# Editing an antibody Fv against a TonB C-terminal domain-containing protein

The target was a bacterial TonB C-terminal domain-containing protein.

Target sequence: MQKVEGPRGNANVAVESQRGGKVGNAAAVVQRMRAGFRNCYQKGLNENPDAQGSVRLTIEVGPGGEVRNVTAVPSGTLPPSVVACVQARARAAQFDPPEGGSAAIVVPVTFVKQ

Starting heavy chain (HC) and light chain (LC) variable domains, each numbered sequentially: VH: QVQLKESGPGLVAPSQSLSITCTVSGFSLTSYAVNWVRQPPGKGLEWLGMIDKLEFESYNSALKSRLSISKDNSKSQVFLKMNSLHTDDTARYYCARQHPFNLDYWGQGTTLTVSS VL: DIQMTQSPASLSASVGETVTITCRASGNIYNNLAWYQQKQGKSPQLLVYYASKLADGVPSRFSGSGSGTQYSLKINSLQPEDFGSYYCQHYVESPRTFGGGTKLEIK

Modelled complex:
Amino acid sequence: MQKVEGPRGNANVAVESQRGGKVGNAAAVVQRMRAGFRNCYQKGLNENPDAQGSVRLTIEVGPGGEVRNVTAVPSGTLPPSVVACVQARARAAQFDPPEGGSAAIVVPVTFVKQ
Amino acid sequence: QVQLKESGPGLVAPSQSLSITCTVSGFSLTSYAVNWVRQPPGKGLEWLGMIDKLEFESYNSALKSRLSISKDNSKSQVFLKMNSLHTDDTARYYCARQHPFNLDYWGQGTTLTVSS
Amino acid sequence: DIQMTQSPASLSASVGETVTITCRASGNIYNNLAWYQQKQGKSPQLLVYYASKLADGVPSRFSGSGSGTQYSLKINSLQPEDFGSYYCQHYVESPRTFGGGTKLEIK
Repeated sequence: MQKVEGPRGNANVAVESQRGGKVGNAAAVVQRMRAGFRNCYQKGLNENPDAQGSVRLTIEVGPGGEVRNVTAVPSGTLPPSVVACVQARARAAQFDPPEGGSAAIVVPVTFVKQ
Repeated sequence: QVQLKESGPGLVAPSQSLSITCTVSGFSLTSYAVNWVRQPPGKGLEWLGMIDKLEFESYNSALKSRLSISKDNSKSQVFLKMNSLHTDDTARYYCARQHPFNLDYWGQGTTLTVSS
Repeated sequence: DIQMTQSPASLSASVGETVTITCRASGNIYNNLAWYQQKQGKSPQLLVYYASKLADGVPSRFSGSGSGTQYSLKINSLQPEDFGSYYCQHYVESPRTFGGGTKLEIK
């Protein structure tokens, strides 16, 4: 039996801005999360094929490079499950220690259907 | 429809300060970032900085000590200030909306001439 | 900071020809690259984003490609309205640096 495949999704990410101390590997860490963010969105598209939009993450980084907090602000029609999935993956990230002991990294995550 | 319009003093003496206002319509500054870009006569584009929807700012590293970007969401205005002007700061100054990562709408630009 | 080296600085071509403009980044930008067109006397306009995606309303004769540190804009079958300057910009992180530009002149 041949399944009809639903819409496919993709995710684009970048570091928009940083506050506090410099985190040298911020771009590399954020880019490594892209595939996981795409998977979050793909699950949302399988549930709601019309889901679209973005999640703006503010990632607070502590002295050891650990993520202390992630604020996620959605836009568009993303299911709450997609937003929570993206937020949880960002919480699991590990950065280089920020100069000065803390940083905030702003990461827009934009979802597009293919 | 999305529009951005820059307004500034036109002519300023060296060592003075520049203030340019970007007035936007058709979108909210609480939803989109705005970038500033300049272009000296006959030269290329130079990114100056940006202010995001939560008022986080980023600046061109070479100009950071002289630049300040701020905004007033209720007036739909973004402000560029630059101190200690040089004749090299003569350029056309643009503001542009960022969505989500790229500059999709640009103002027409305003010309600043720095001359004695 | 990541620097963008754009080449050539100027280019002359005839209507109907195909041209390619290149940008090299000083570090990996992960396809976070845009191309802007600026016609003489006008504001820049977005042509391409995420290295290869065409902005709305952009003719299909424009195409972007590349990955890592090497990127290109190709214009097939040049038209008179393509005259002007072209700029790449990375946006992987701040500062979001432009390339030096390419002035395209139609013979």

All structures and binding outcomes described here were computed, not measured.

## 1. HC A33W

The first variant put tryptophan in place of HC Ala33, a CDR-H1 residue that only grazed Glu16 on a strand of the target. Against the target, the A33W variant was predicted to perform far worse than its parent, the starting design.

The model could not place this variant on the target with confidence. The indole ring may have been too bulky for the space beside target Glu16. The edit was dropped.

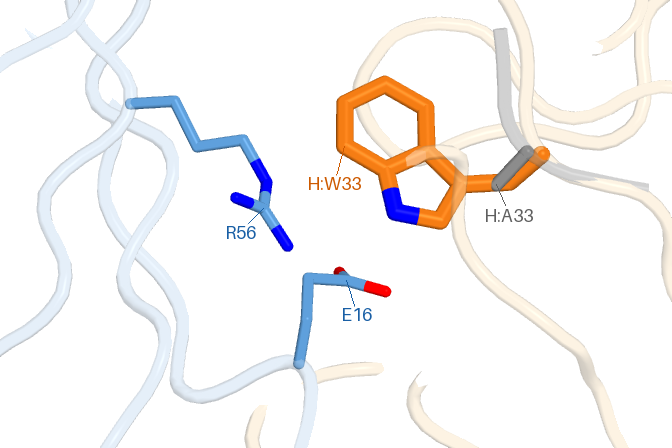
HC A33W near target Glu16 and Arg56, with the old side chain in gray, the new one in orange and the target's residues in blue. Dashes in these pictures mark polar contacts in a single prediction; the text counts only contacts that most of the models share.

## 2. HC D52N, HC L54M and LC E93D

Three edits were made together. In CDR-H2, HC Asp52 formed a salt bridge with target Arg56 while lying near the like-charged target Glu16, and HC Leu54 rested against that same arginine. In CDR-L3, LC Glu93 brushed target Val15 and Ala27. The predicted outcome for binding was a steep decline.

No reliable complex emerged. Asparagine lacks the charge needed for a salt bridge, which made D52N a plausible cause, but its effect could not be separated from the other two. None was kept.

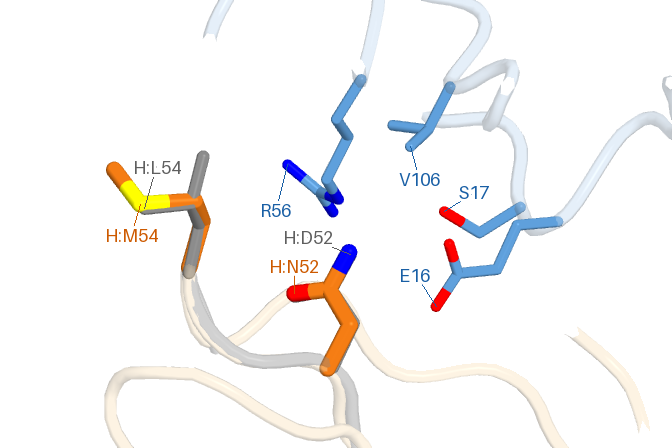
HC D52N and L54M, laid onto the parent's pose, near target Glu16, Ser17, Arg56 and Val106.

## 3. HC E57W, S58Q and F101I

In CDR-H2, HC Glu57 had no lasting contact with the target, and HC Ser58 lightly touched target Glu16 and Ser17. In CDR-H3, HC Phe101 lay against target Asn12, Val13, Ala14, Pro108 and Thr110. By the model's reckoning, the variant with all three edits was a much weaker binder than the parent.

Its position on the target was uncertain. Isoleucine may have failed to cover the largely nonpolar patch that the flat phenyl ring had spanned, though the two larger CDR-H2 side chains could also have interfered. The parent was retained.

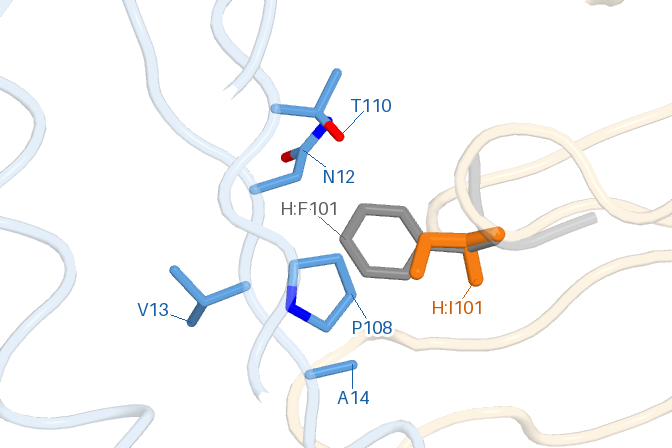
HC F101I with target Asn12, Val13, Ala14, Pro108 and Thr110.

## 4. LC Y30R

LC Tyr30, in CDR-L1, leaned on Gln31 in a helix of the target. With arginine there, the variant was predicted to perform far worse than the parent.

The model again found no dependable pose. A flexible, charged side chain was probably a poor substitute for a ring lying against the helix, and a positive charge may have been unwelcome near a helix that also carried target Arg34. The tyrosine stayed.

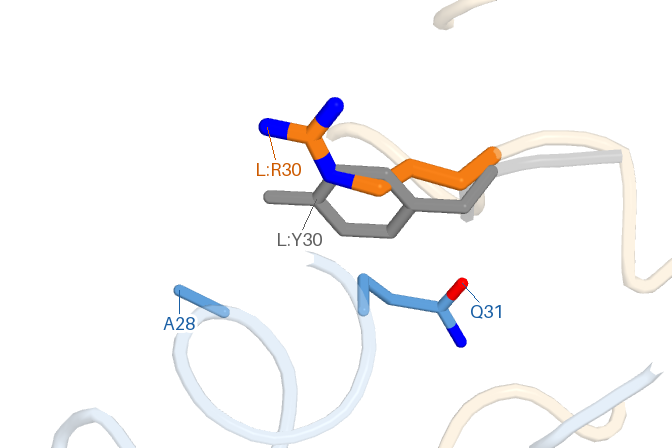
LC Y30R, laid onto the parent's pose, beside target Ala28 and Gln31.

## 5. HC F56Y

This edit added a hydroxyl to HC Phe56, a CDR-H2 residue that packed against target Arg19, Thr58 and Val106. The predicted outcome for binding was an improvement.

The tyrosine still met target Arg19 and Val106, though no longer Thr58. Nearby, an unfavorable close approach between HC Lys53 and target Arg56, both positive, disappeared. Keeping an aromatic ring while easing that repulsion may have helped, but no new bond to the hydroxyl explained the gain. The F56Y variant became the parent.

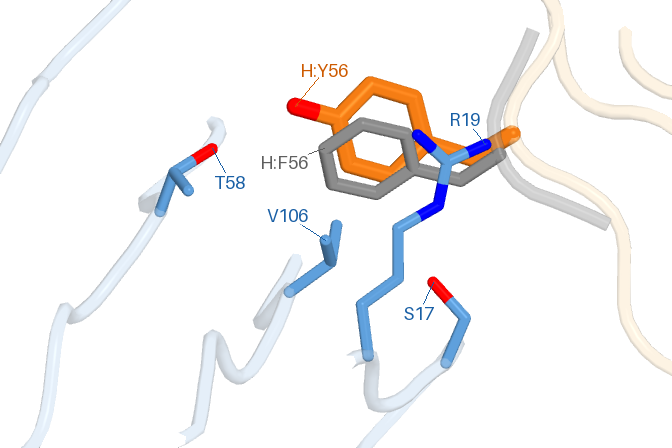
HC F56Y among target Ser17, Arg19, Thr58 and Val106.

## 6. HC S58N

HC Ser58, which made only glancing contact with target Glu16 and Ser17, was changed to asparagine. By the model's reckoning, the S58N variant was a stronger binder than the parent.

The asparagine packed against target Ser17 and hydrogen-bonded to the backbone of target Gln18. HC Asp52 also gained a hydrogen bond to target Ser17, and HC Tyr56 reached target Ala104, although HC Lys53 moved back toward target Arg56. An amide is a natural partner for exposed strand backbone, and its extra reach probably helped settle CDR-H2 there. S58N was carried forward with F56Y.

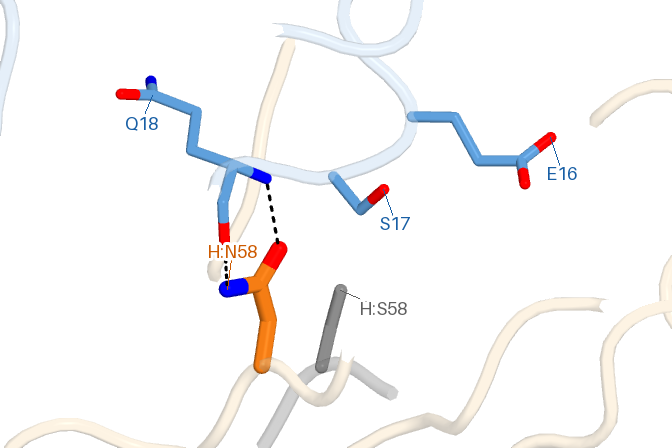
HC S58N alongside target Glu16, Ser17 and Gln18.

## 7. HC D52E

HC Asp52 now had a salt bridge to target Arg56 and a hydrogen bond to target Ser17, and it still sat near target Glu16. Against the target, the D52E variant was predicted to perform worse than the parent.

Glutamate preserved the salt bridge but lost the hydrogen bond, and it pressed against target Glu16. In these surroundings, the extra methylene seemed to crowd two acids together without finding another positive partner. The edit was not kept.

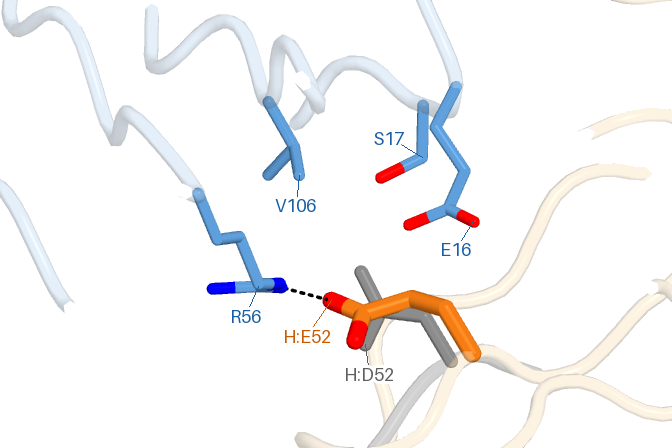
HC D52E with target Glu16, Ser17, Arg56 and Val106.

## 8. HC P100N

HC Pro100, in CDR-H3, sat against Thr110 on a target strand and was replaced with asparagine. The predicted outcome for binding was a decline.

The asparagine only skimmed target Glu16 and Thr110. Proline offers a compact nonpolar surface and restricts the backbone, so the edit may have both weakened the packing and loosened the loop that carried HC Phe101. The proline was retained.

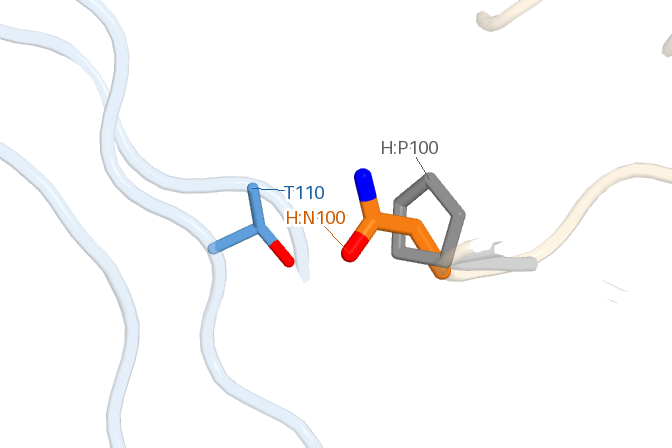
HC P100N next to target Thr110.

## 9. HC A33I

HC Ala33, still in faint contact with target Glu16, was changed to isoleucine. By the model's reckoning, the A33I variant was about as good a binder as the parent.

Isoleucine packed against target Glu16, and HC Asp52 gained packing with target Ser17. However, HC Asp52 lost its salt bridge to target Arg56, and a backbone hydrogen bond from HC Glu55 to target Arg19 vanished. The site apparently had room for a medium-sized side chain, with gains and losses roughly canceling. The parent was unchanged.

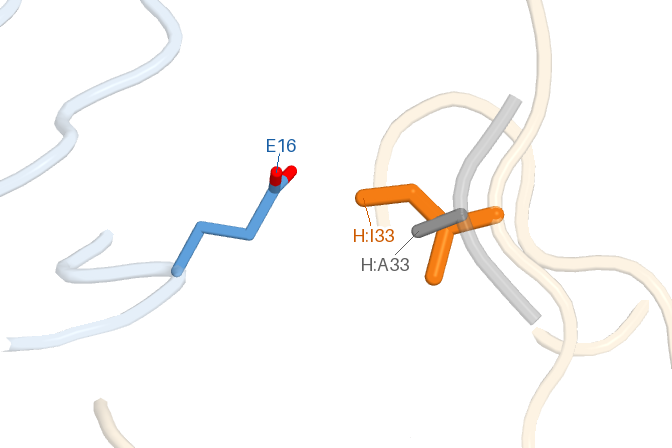
HC A33I next to target Glu16.

## 10. HC D52L

Leucine replaced HC Asp52, the partner of target Ser17 and Arg56 and the neighbor of target Glu16. The D52L variant was predicted to perform far worse than the parent.

No trustworthy pose was found. Leucine branches much as aspartate does, but its side chain can form neither a salt bridge nor a hydrogen bond. Those interactions probably mattered more than any relief from repulsion by target Glu16. The edit was discarded.

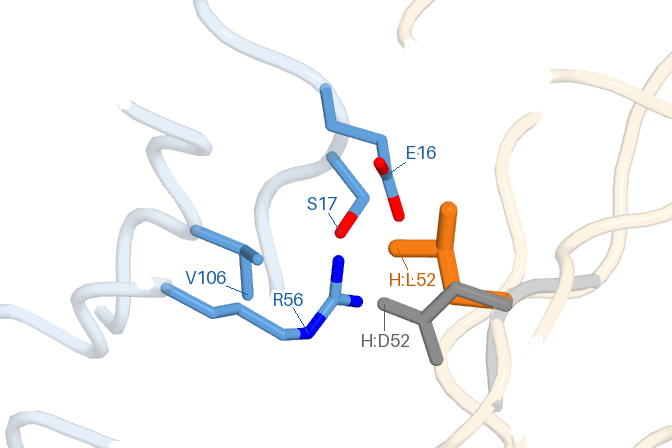
HC D52L, laid onto the parent's pose, near target Glu16, Ser17, Arg56 and Val106.

## 11. HC Y56W

HC Tyr56, which lay against target Arg19, Ala104 and Val106, was enlarged to tryptophan. The predicted outcome for binding was essentially no change.

The larger ring kept those contacts and added target Ser17 and Thr58, while HC Lys53 moved away from target Arg56. But HC Asp52 lost its hydrogen bond to target Ser17, and HC Asn58 switched its bond from the backbone of target Gln18 to that of Glu16. Broader packing seemed to be offset by a disturbed polar network, and tyrosine remained.

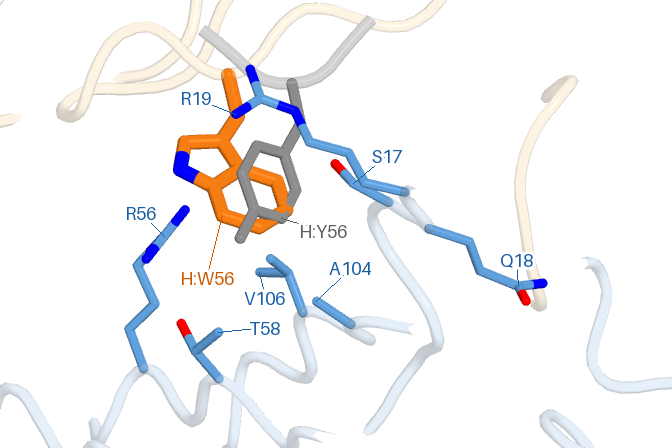
HC Y56W among target Ser17, Gln18, Arg19, Arg56, Thr58, Ala104 and Val106.

## 12. HC D52G

This edit removed the side chain of HC Asp52, which bonded to target Ser17 and Arg56 close to target Glu16. By the model's reckoning, the D52G variant was a far weaker binder than the parent.

The model could not settle on a complex. Glycine may have made CDR-H2 too flexible, but the similar result with leucine suggested a shared cause: the missing carboxylate. The parent stood.

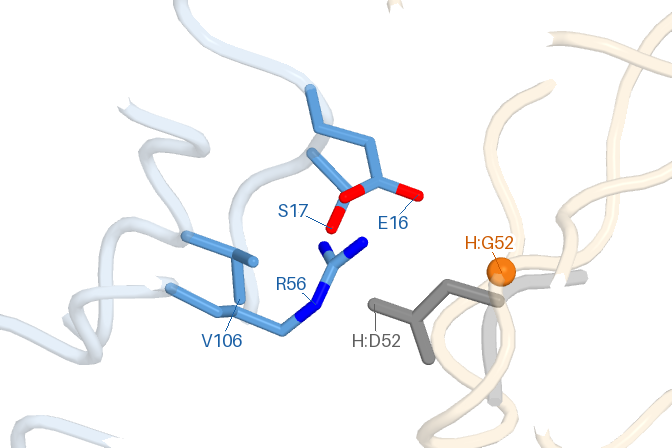
HC D52G, laid onto the parent's pose, near target Glu16, Ser17, Arg56 and Val106.

## 13. HC A33I, D52E and L54D

Three HC edits were combined. In the parent, HC Ala33 grazed target Glu16, beside which HC Asp52 bonded to target Ser17 and Arg56. HC Leu54 by now made only slight contact with target Arg19, Arg56 and Thr58. Against the target, this variant was predicted to perform better than the parent.

HC Glu52 and Asp54 each formed salt bridges with both target Arg19 and Arg56. HC Glu52 also held the hydrogen bond to target Ser17, though it remained against target Glu16, where HC Ile33 now packed too. HC Tyr56 gained contact with target Ser17. HC Lys53 withdrew from target Arg56, losing both packing and repulsion, and the HC Glu55 backbone bond to target Arg19 was lost.

On the same parent, A33I alone had been neutral and D52E alone unfavorable. The gain therefore seemed to require L54D, either for its own sake or in cooperation with the others, but it was never tested alone. Two acids facing two arginines offered a likely explanation. All three edits were carried forward.

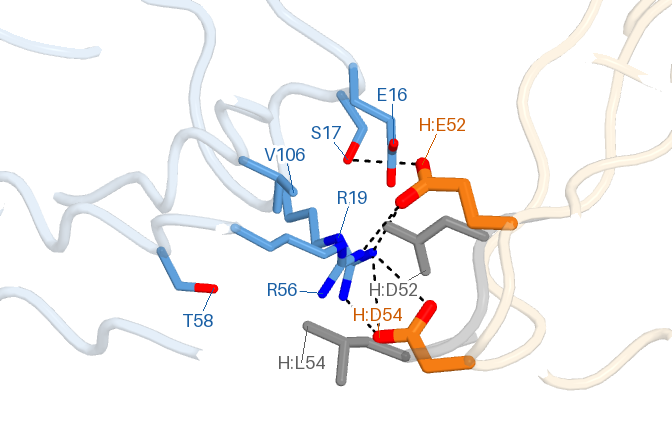
HC D52E and L54D with target Glu16, Ser17, Arg19, Arg56, Thr58 and Val106.

## 14. LC Y30T

LC Tyr30, which rested on Ala28 and Gln31 of the target helix, was changed to threonine. The predicted outcome for binding was a decline.

Threonine packed against target Gln31 and hydrogen-bonded to it, but no longer reached target Ala28. LC Tyr50, in CDR-L2, also lost its contact with target Asn12. The new bond apparently did not repay the lost packing. Together with the arginine result, this suggested that the helix suited a broad ring, and tyrosine was kept.

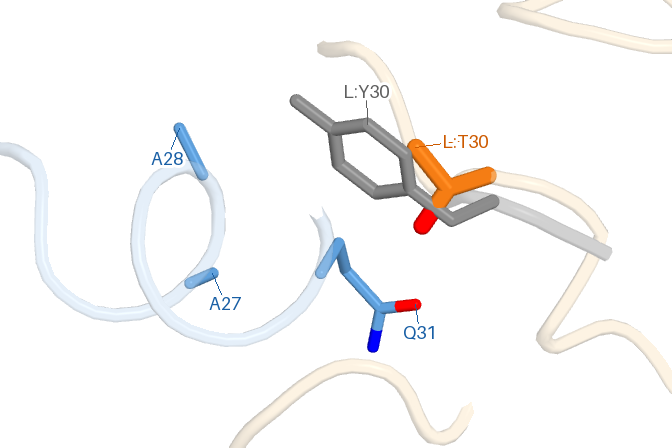
LC Y30T beside target Ala27, Ala28 and Gln31.

## 15. HC Y56F

HC Tyr56, now lying against target Ser17 and Arg19, was returned to phenylalanine. By the model's reckoning, the Y56F variant bound about as well as the parent.

Phenylalanine touched the same two residues. The earlier advantage of tyrosine thus seemed to depend on its surroundings, and with the neighboring residues changed, the ring alone was enough. The parent was retained.

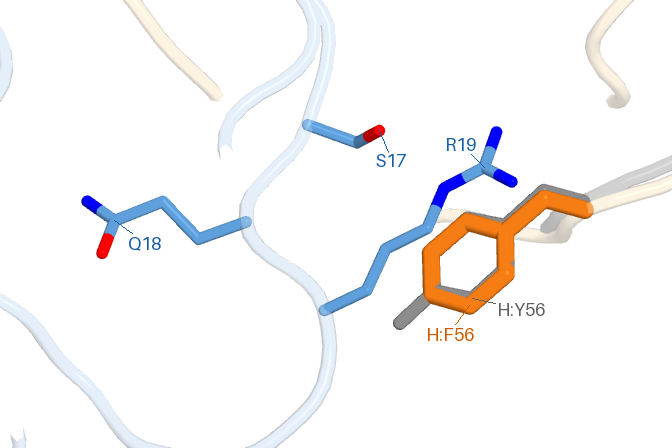
HC Y56F with target Ser17, Gln18 and Arg19.

## The best design and what the predictions favored

The best design was variant 13, which carried HC A33I, D52E, L54D, F56Y and S58N with an unchanged LC. It was predicted to bind far better than the starting design, and its interface was modeled with confidence.

Final sequences: VH: QVQLKESGPGLVAPSQSLSITCTVSGFSLTSYIVNWVRQPPGKGLEWLGMIEKDEYENYNSALKSRLSISKDNSKSQVFLKMNSLHTDDTARYYCARQHPFNLDYWGQGTTLTVSS VL: DIQMTQSPASLSASVGETVTITCRASGNIYNNLAWYQQKQGKSPQLLVYYASKLADGVPSRFSGSGSGTQYSLKINSLQPEDFGSYYCQHYVESPRTFGGGTKLEIK

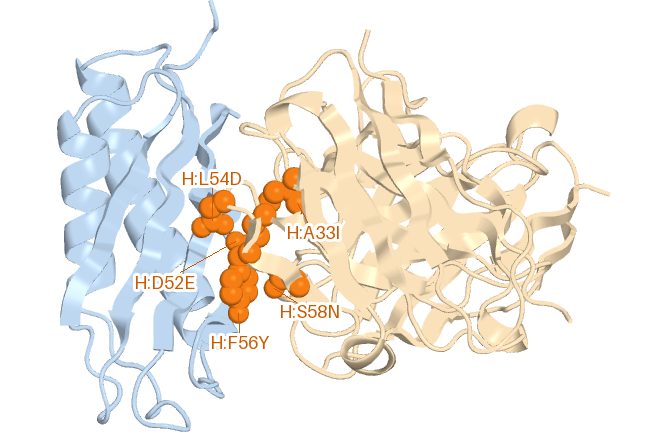
The whole final complex, with the target in pale blue, the binder in pale orange and the side chains that differ from the start as orange spheres.

Above all, the predictions favored negative charge in CDR-H2, facing target Arg19 and Arg56. Every variant without an acid at HC 52 fared far worse, and glutamate paid off there only in combination with HC Ile33 and Asp54. HC 56 suited an aromatic ring against target Ser17 and Arg19, with no consistent preference among those tried. Asparagine at HC 58 helped when introduced, although it was not among the main contacts of the final model. HC Ile33 and the unedited HC Met50 packed against target Glu16.

Elsewhere, the predictions favored keeping the original packing. HC Pro100 met target Thr110, HC Phe101 covered the patch formed by target residues 12–14, 108 and 110, and LC Tyr30 lay on the helix at target Ala28 and Gln31. LC Tyr50 touched target Asn12, while target Val15 packed against LC Glu93 and shared a backbone hydrogen bond with LC Val92.

The predictions argued against tryptophan at HC 33, an uncharged residue at HC 52, asparagine at HC 100, and arginine or threonine at LC 30. Added contacts brought no predicted gain when they came at the cost of an existing salt bridge, hydrogen bond or well-placed ring.